# Tuning a nanobody against a ricin B lectin domain

The target is a ricin B lectin domain-containing protein.

Target sequence: MVHAGGIYVLKNQNTDTVLDENQGNNWVRAWGGNGGDNQKWELNRDGPGHRWWLRNIATGRYLAPENEDLGAALRTNDEPFLWHISDDEGGHRLQIHHDLDLHIDVKDASRDDDTVVLLWERKGNNQVWILEDA

Starting nanobody (the binder, numbered sequentially, not by an antibody scheme): EVQLVESGGGLVQAGGSLRLSCAASGFTVSDYDFDWYRQAPGKQRVVVASILSDGRTFYSNSVKGRFTISRDNAKNTVYLQMNSLKPEDTAVYYCAAVDATGAGTLGYDYWGQGTQVTVSS

Here is the predicted structure of the unmutated complex.
Amino acid sequence: MVHAGGIYVLKNQNTDTVLDENQGNNWVRAWGGNGGDNQKWELNRDGPGHRWWLRNIATGRYLAPENEDLGAALRTNDEPFLWHISDDEGGHRLQIHHDLDLHIDVKDASRDDDTVVLLWERKGNNQVWILEDA
Amino acid sequence: EVQLVESGGGLVQAGGSLRLSCAASGFTVSDYDFDWYRQAPGKQRVVVASILSDGRTFYSNSVKGRFTISRDNAKNTVYLQMNSLKPEDTAVYYCAAVDATGAGTLGYDYWGQGTQVTVSS
Repeated sequence: MVHAGGIYVLKNQNTDTVLDENQGNNWVRAWGGNGGDNQKWELNRDGPGHRWWLRNIATGRYLAPENEDLGAALRTNDEPFLWHISDDEGGHRLQIHHDLDLHIDVKDASRDDDTVVLLWERKGNNQVWILEDA
Repeated sequence: EVQLVESGGGLVQAGGSLRLSCAASGFTVSDYDFDWYRQAPGKQRVVVASILSDGRTFYSNSVKGRFTISRDNAKNTVYLQMNSLKPEDTAVYYCAAVDATGAGTLGYDYWGQGTQVTVSS
């Protein structure tokens, strides 16, 4: 069960890679799980309802898209960005709260380290994330 | 006893308008965030509009500019005004509410039963 204030590793249901902040440049990618703090995210609400931010434990920065368009890559910012998080069989989808058509996606369902993570239209389970207690 | 009851669905021609109502009983709508979801046949429910307890509103691109979510605290009701309807808008529409004040878990506290909207060409 995902709780406000919990710390999680976000493992992609398709690729088994995890959401990972590159500490050198603050871009976010999919990478093999290694237990590092840059792969750990605090989830919490900031304001009403289903508005969640994700704060990287290593950097203290917040998961955000570079812009809110189709195909935008993910990075972190100093200011919170709010996500809508929905259930999907065995995991969760992270969607742009004010554009509910866009989901966080591991590009081409690649299992490689340093794989692009981007906003994409609704598709398969390479957009579904299992939140594991860190 | 807590309930959310949707109404206002029906059959309408493309280009037409409908207003859906989500009437709450057993709690005060001003303390809650509300989302409207729709579910087309054979598909998962997807959120199309949100209204937060602080009054801010959000929409999916598929409905932005055509749909307007609003709240009337005196009537304890949330609305979805749907204009310029298209056949693609055909779905069962659900309202859902979550307490805006709690630190909680993912999910909604209450769901309505749904109201059918059918848009003919």

All structures and effects here come from comparing computed predictions, not from measurement.

## 1. p.Gly104Ala

What happens to binding when the binder carries p.Gly104Ala in its CDR3 loop? Predicted binding stays about level.

The starting binder has no reliable placement on the target. With alanine, position 104 makes a backbone-to-backbone hydrogen bond with target Ala4 and rests against target Arg45 and Trp52. These contacts bring no clear gain, so the starting sequence remains the working design.

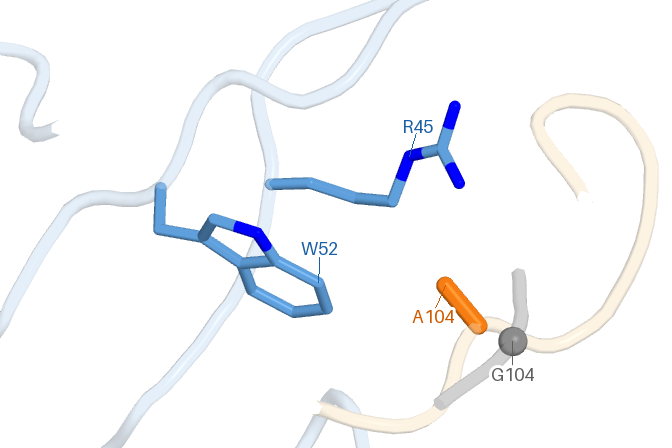
Close-up of p.Gly104Ala, with the old residue gray, the new side chain orange, and target Arg45 and Trp52 blue. Throughout, dashed lines are the polar contacts of just the one model drawn; the text counts only contacts that most of the models share.

## 2. p.Tyr108Asn

Does p.Tyr108Asn in CDR3 leave affinity intact? No, predicted affinity drops.

A small amide replaces a broad aromatic ring, possibly removing useful packing surface. Neither version docks convincingly, so no particular contact can be blamed.

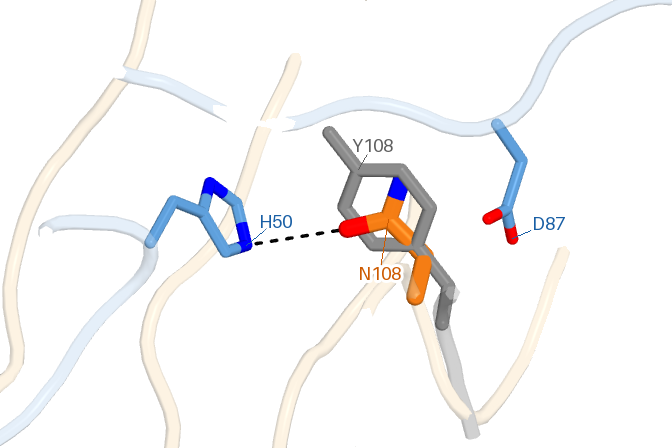
p.Tyr108Asn near target His50 and Asp87, with the old binder overlaid on the new pose.

## 3. p.Gly104Leu

How does p.Gly104Leu in CDR3 rate as a change to binding? Neutral, according to the prediction.

The binder's placement is uncertain before and after. Since alanine and leucine both fare about as well as glycine, this position seems to tolerate a side chain without profiting from it.

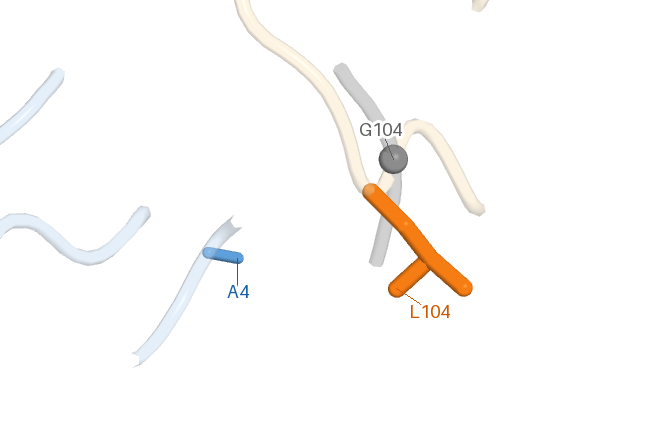
p.Gly104Leu beside target Ala4.

## 4. p.Leu106Tyr

Should p.Leu106Tyr in CDR3 be avoided? Yes, modelled binding drops.

Tyrosine is longer, flatter and more polar than leucine and may fit less well, though there are no dependable contacts to confirm this.

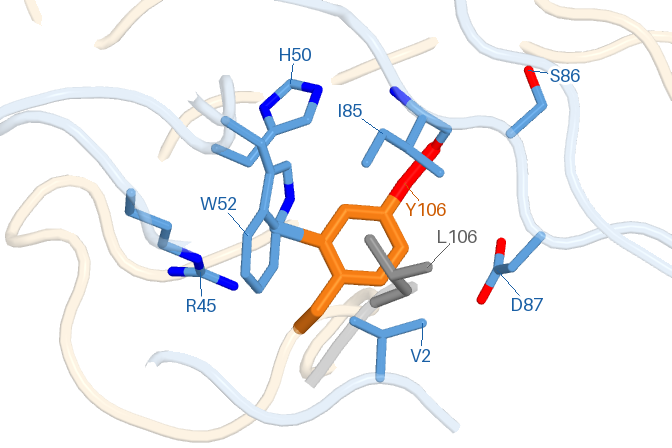
p.Leu106Tyr among target residues including Val2, Trp52, Ile85 and Asp87.

## 5. p.Ala103Trp

What happens to binding with p.Ala103Trp in CDR3? It is expected to stay much the same.

Tryptophan offers far more surface than alanine, yet the binder still finds no definite placement. Added bulk generally helps only when the target has somewhere to bury it.

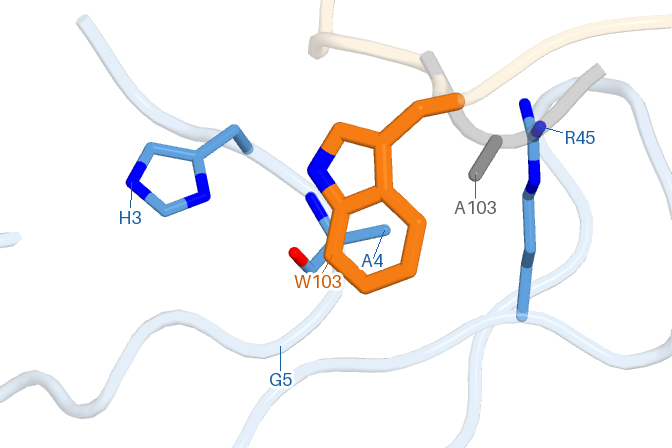
p.Ala103Trp with target His3, Ala4, Gly5 and Arg45.

## 6. p.Tyr108Leu

Is affinity preserved with p.Tyr108Leu in CDR3? No, computed affinity falls.

Contacts remain unresolved. With both polar asparagine and hydrophobic leucine falling short, tyrosine's ring or reach may be what matters.

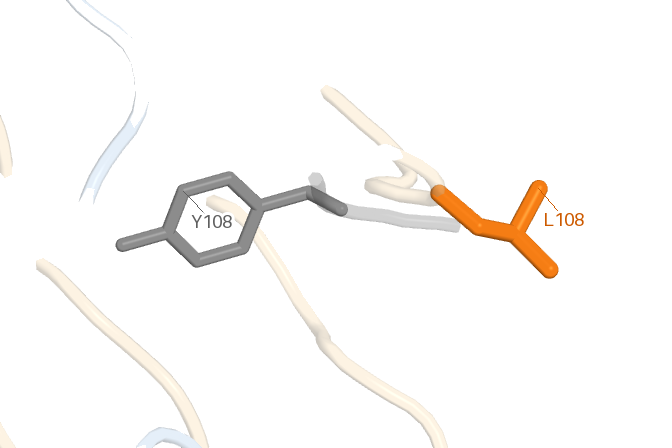
p.Tyr108Leu with the old binder overlaid on the new pose and no target residue near enough to draw.

## 7. p.Val98Gly

How does p.Val98Gly, near the start of CDR3, rate? Its predicted effect on binding is about neutral.

Glycine removes a branched side chain and frees the backbone, but neither version settles clearly onto the target. The change is not kept.

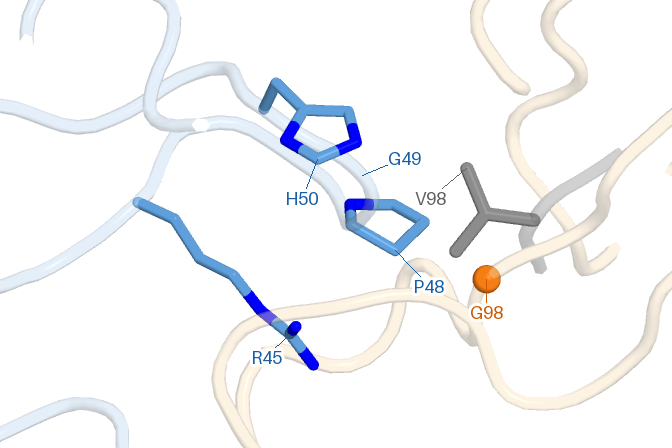
p.Val98Gly with target Arg45, Pro48, Gly49 and His50.

## 8. p.Tyr108Gln

Should p.Tyr108Gln in CDR3 be avoided? Yes, binding is predicted to weaken.

Glutamine reaches farther than asparagine and can also form hydrogen bonds, but does not stand in for tyrosine. All three replacements lack the aromatic ring, a plausible common cause that the uncertain structures cannot establish.

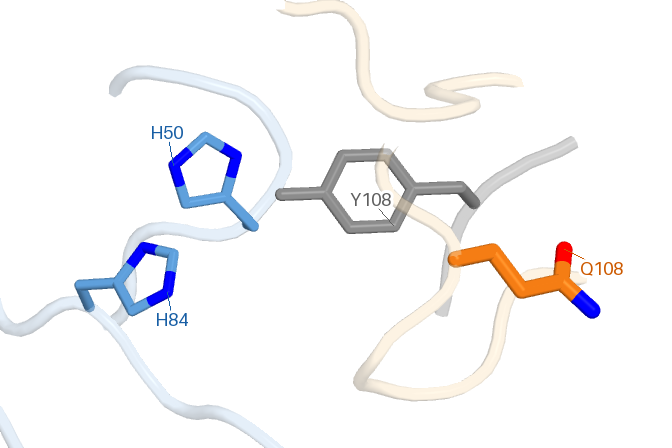
p.Tyr108Gln near target His50 and His84.

## 9. p.Asp33Gly

What happens to binding when CDR1 carries p.Asp33Gly? It deteriorates in the prediction.

Losing the carboxylate removes hydrogen-bond acceptors, and glycine may loosen the loop. Without a trustworthy pose, these explanations cannot be separated.

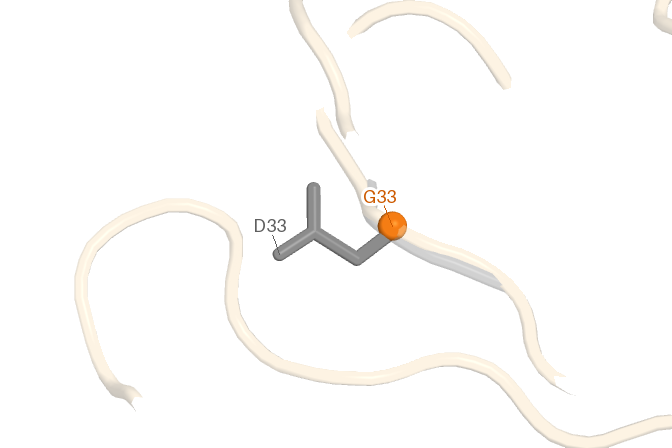
p.Asp33Gly with the old binder superimposed on the new pose and no target residue within drawing range.

## 10. p.Asp35Glu

Does p.Asp35Glu in CDR1 leave affinity intact? No, modelled affinity declines.

The charge is unchanged, but the side chain grows by one methylene group. That suggests length matters here, although neither version yields reliable contacts.

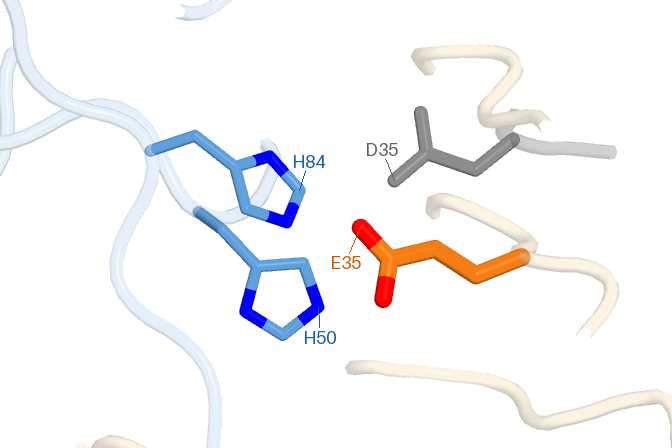
p.Asp35Glu beside target His50 and His84.

## 11. p.Leu106Pro

How does p.Leu106Pro in CDR3 rate as a change to binding? Harmful, the prediction suggests.

Proline restricts the backbone, lacks an amide hydrogen and offers less hydrophobic reach than leucine. Any of these could matter, as the docking remains uncertain.

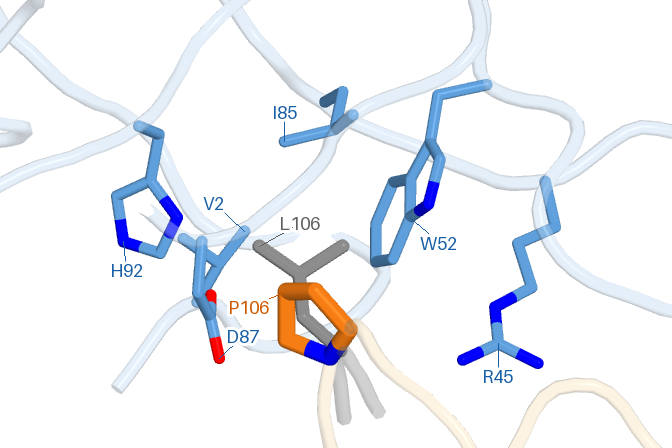
p.Leu106Pro among target residues including Val2, Trp52, Ile85 and His92.

## 12. p.Ala100Arg

Should p.Ala100Arg in CDR3 be avoided? Yes, computed binding drops.

A methyl group gives way to a long, positively charged side chain. Crowding or repulsion is possible, but neither binder is placed firmly enough to tell.

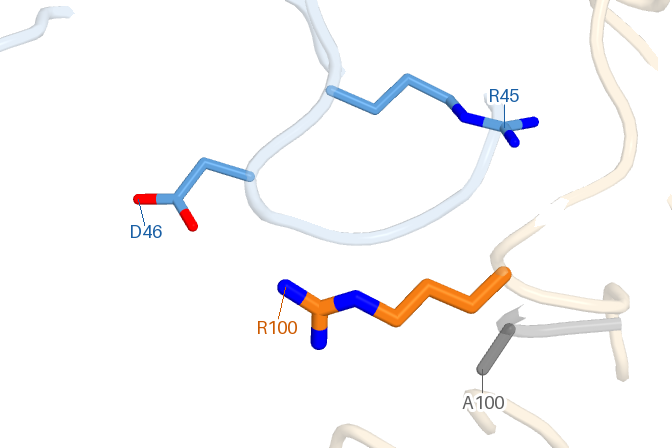
p.Ala100Arg near target Arg45 and Asp46, with the old binder overlaid on the new pose.

## 13. p.Leu106Asp

What happens to binding with p.Leu106Asp in CDR3? It is expected to deteriorate.

Again the contacts are unresolved. Aspartate is costly to bury, and the tyrosine, proline and aspartate results together suggest a preference for leucine's shape and hydrophobicity. The working design is still the starting sequence.

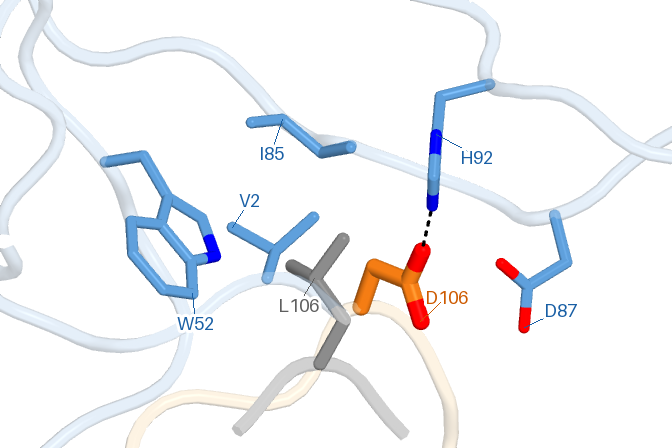
p.Leu106Asp with target Val2, Trp52, Ile85, Asp87 and His92.

## 14. p.Arg56Glu

Does p.Arg56Glu in CDR2 leave affinity as it is? No, predicted affinity actually increases, and by a large margin.

The previously uncertain binder now takes a well-defined pose, with its Glu56 forming a salt bridge to target Arg51. The original arginine may have repelled that positive residue, so reversing the charge plausibly turns repulsion into attraction. This candidate becomes the working design.

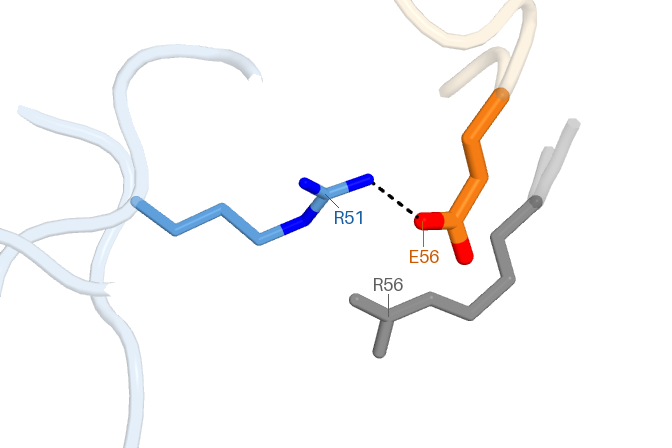
p.Arg56Glu beside target Arg51.

## 15. p.Ala100Glu

How does p.Ala100Glu in CDR3 rate on the new working design? Very harmful to predicted binding.

Binder Ala100 touches target Gly49 and hydrogen-bonds through its backbone to target Arg45. Glutamate keeps the Gly49 contact but engages Arg45 through a salt bridge instead. Binder Thr101 and Ala103 also lose their backbone bonds to that arginine, and binder Ser60 loses contact with target Asp101.

The new charge pair apparently cannot repay the disrupted network. Since arginine also does poorly here, size may matter more than charge. Alanine stays.

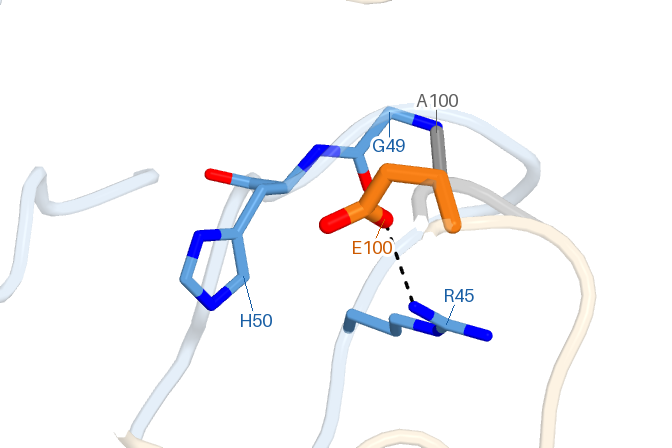
p.Ala100Glu with target Arg45, Gly49 and His50.

## 16. p.Val98Ala

Should p.Val98Ala in CDR3 be avoided? No, it greatly boosts modelled binding.

Valine presses against target His50, whereas alanine only grazes it. Reduced contact does not itself explain the gain, but the smaller residue may let the surrounding loop settle better. Glycine's neutral result could reflect excess flexibility, or the absence of Glu56 in that candidate. The working design now carries both p.Arg56Glu and p.Val98Ala.

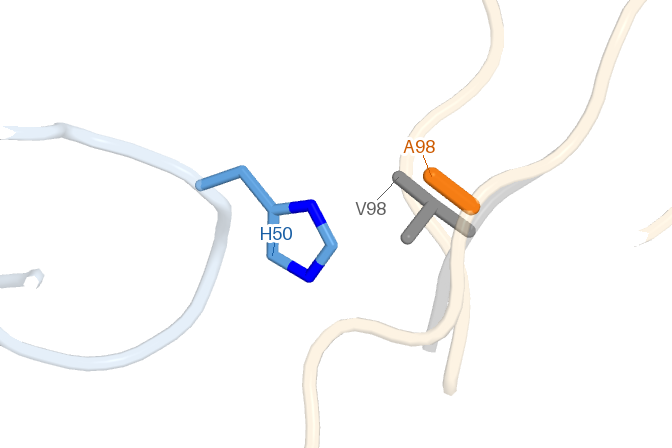
p.Val98Ala beside target His50.

## 17. p.Asp33Thr

What happens to binding when CDR1 carries p.Asp33Thr? Predicted binding deteriorates sharply.

Binder Asp33 lies against target Gly49 and His50 and hydrogen-bonds to the His50 backbone. With threonine, the binder can no longer be placed reliably. As glycine also does worse, the carboxylate probably helps anchor this target loop. Aspartate is retained.

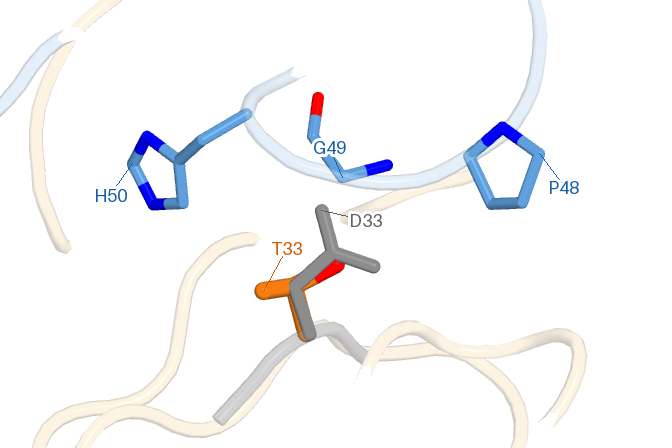
p.Asp33Thr with target Pro48, Gly49 and His50.

## 18. p.Asp54Met

Does p.Asp54Met in CDR2 leave affinity intact? No, computed affinity drops.

Methionine preserves aspartate's contact with target Pro48 but cannot form its salt bridge to target Arg51. Binder Asp99 also loses a backbone hydrogen bond to target Arg45. These missing polar contacts probably account for the decline, and the change is dropped.

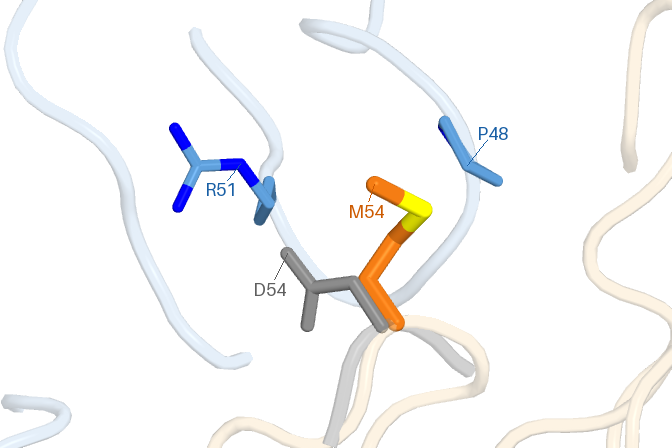
p.Asp54Met near target Pro48 and Arg51.

## The resulting design

The best design combines p.Arg56Glu and p.Val98Ala. It has a confidently modelled interface and is predicted to bind far better than the starting nanobody.

Final sequence: EVQLVESGGGLVQAGGSLRLSCAASGFTVSDYDFDWYRQAPGKQRVVVASILSDGETFYSNSVKGRFTISRDNAKNTVYLQMNSLKPEDTAVYYCAAADATGAGTLGYDYWGQGTQVTVSS

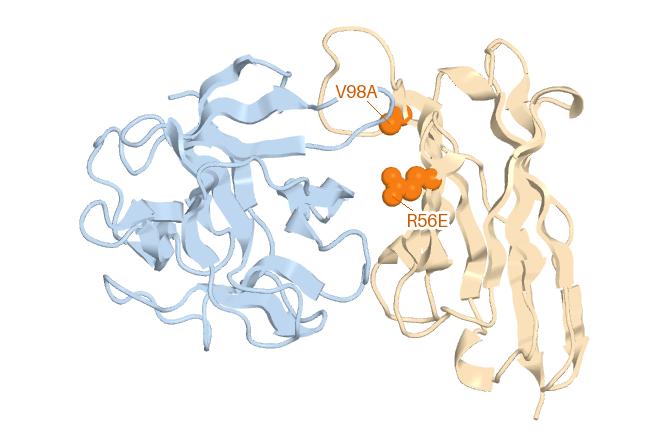
The whole final complex, with the target pale blue, the binder pale orange and the changed side chains as orange spheres.

## What this target wants from a binder

The predictions favor acidic side chains at binder positions 54 and 56, both paired with target Arg51. They also favor aspartate at binder positions 33 and 35, which hydrogen-bond to the target's His50 backbone and to His84, respectively.

In CDR3, alanine is preferred at positions 98 and 100, and the backbone of binder residues 99 to 103 hydrogen-bonds to target Arg45. Binder Leu106 supplies an aliphatic side chain that nestles among target Val2, Leu43, Trp52, Ile85 and His92, while the aromatic binder Tyr108 lies against target Asp87. Binder residues 58 to 62 also meet the target loop from His97 to Asp101, and binder residues 44 to 46 meet target Arg122, though no candidate probes these contacts.

The predictions argue against positive charge facing target Arg51, replacing the binder's aspartates at 33, 35 or 54, long charged side chains at binder position 100, and giving up Leu106 or Tyr108. Extra bulk at binder positions 103 and 104 brings no computed benefit in the starting sequence, and a new salt bridge appears to be a poor trade when it displaces the backbone bonds around target Arg45.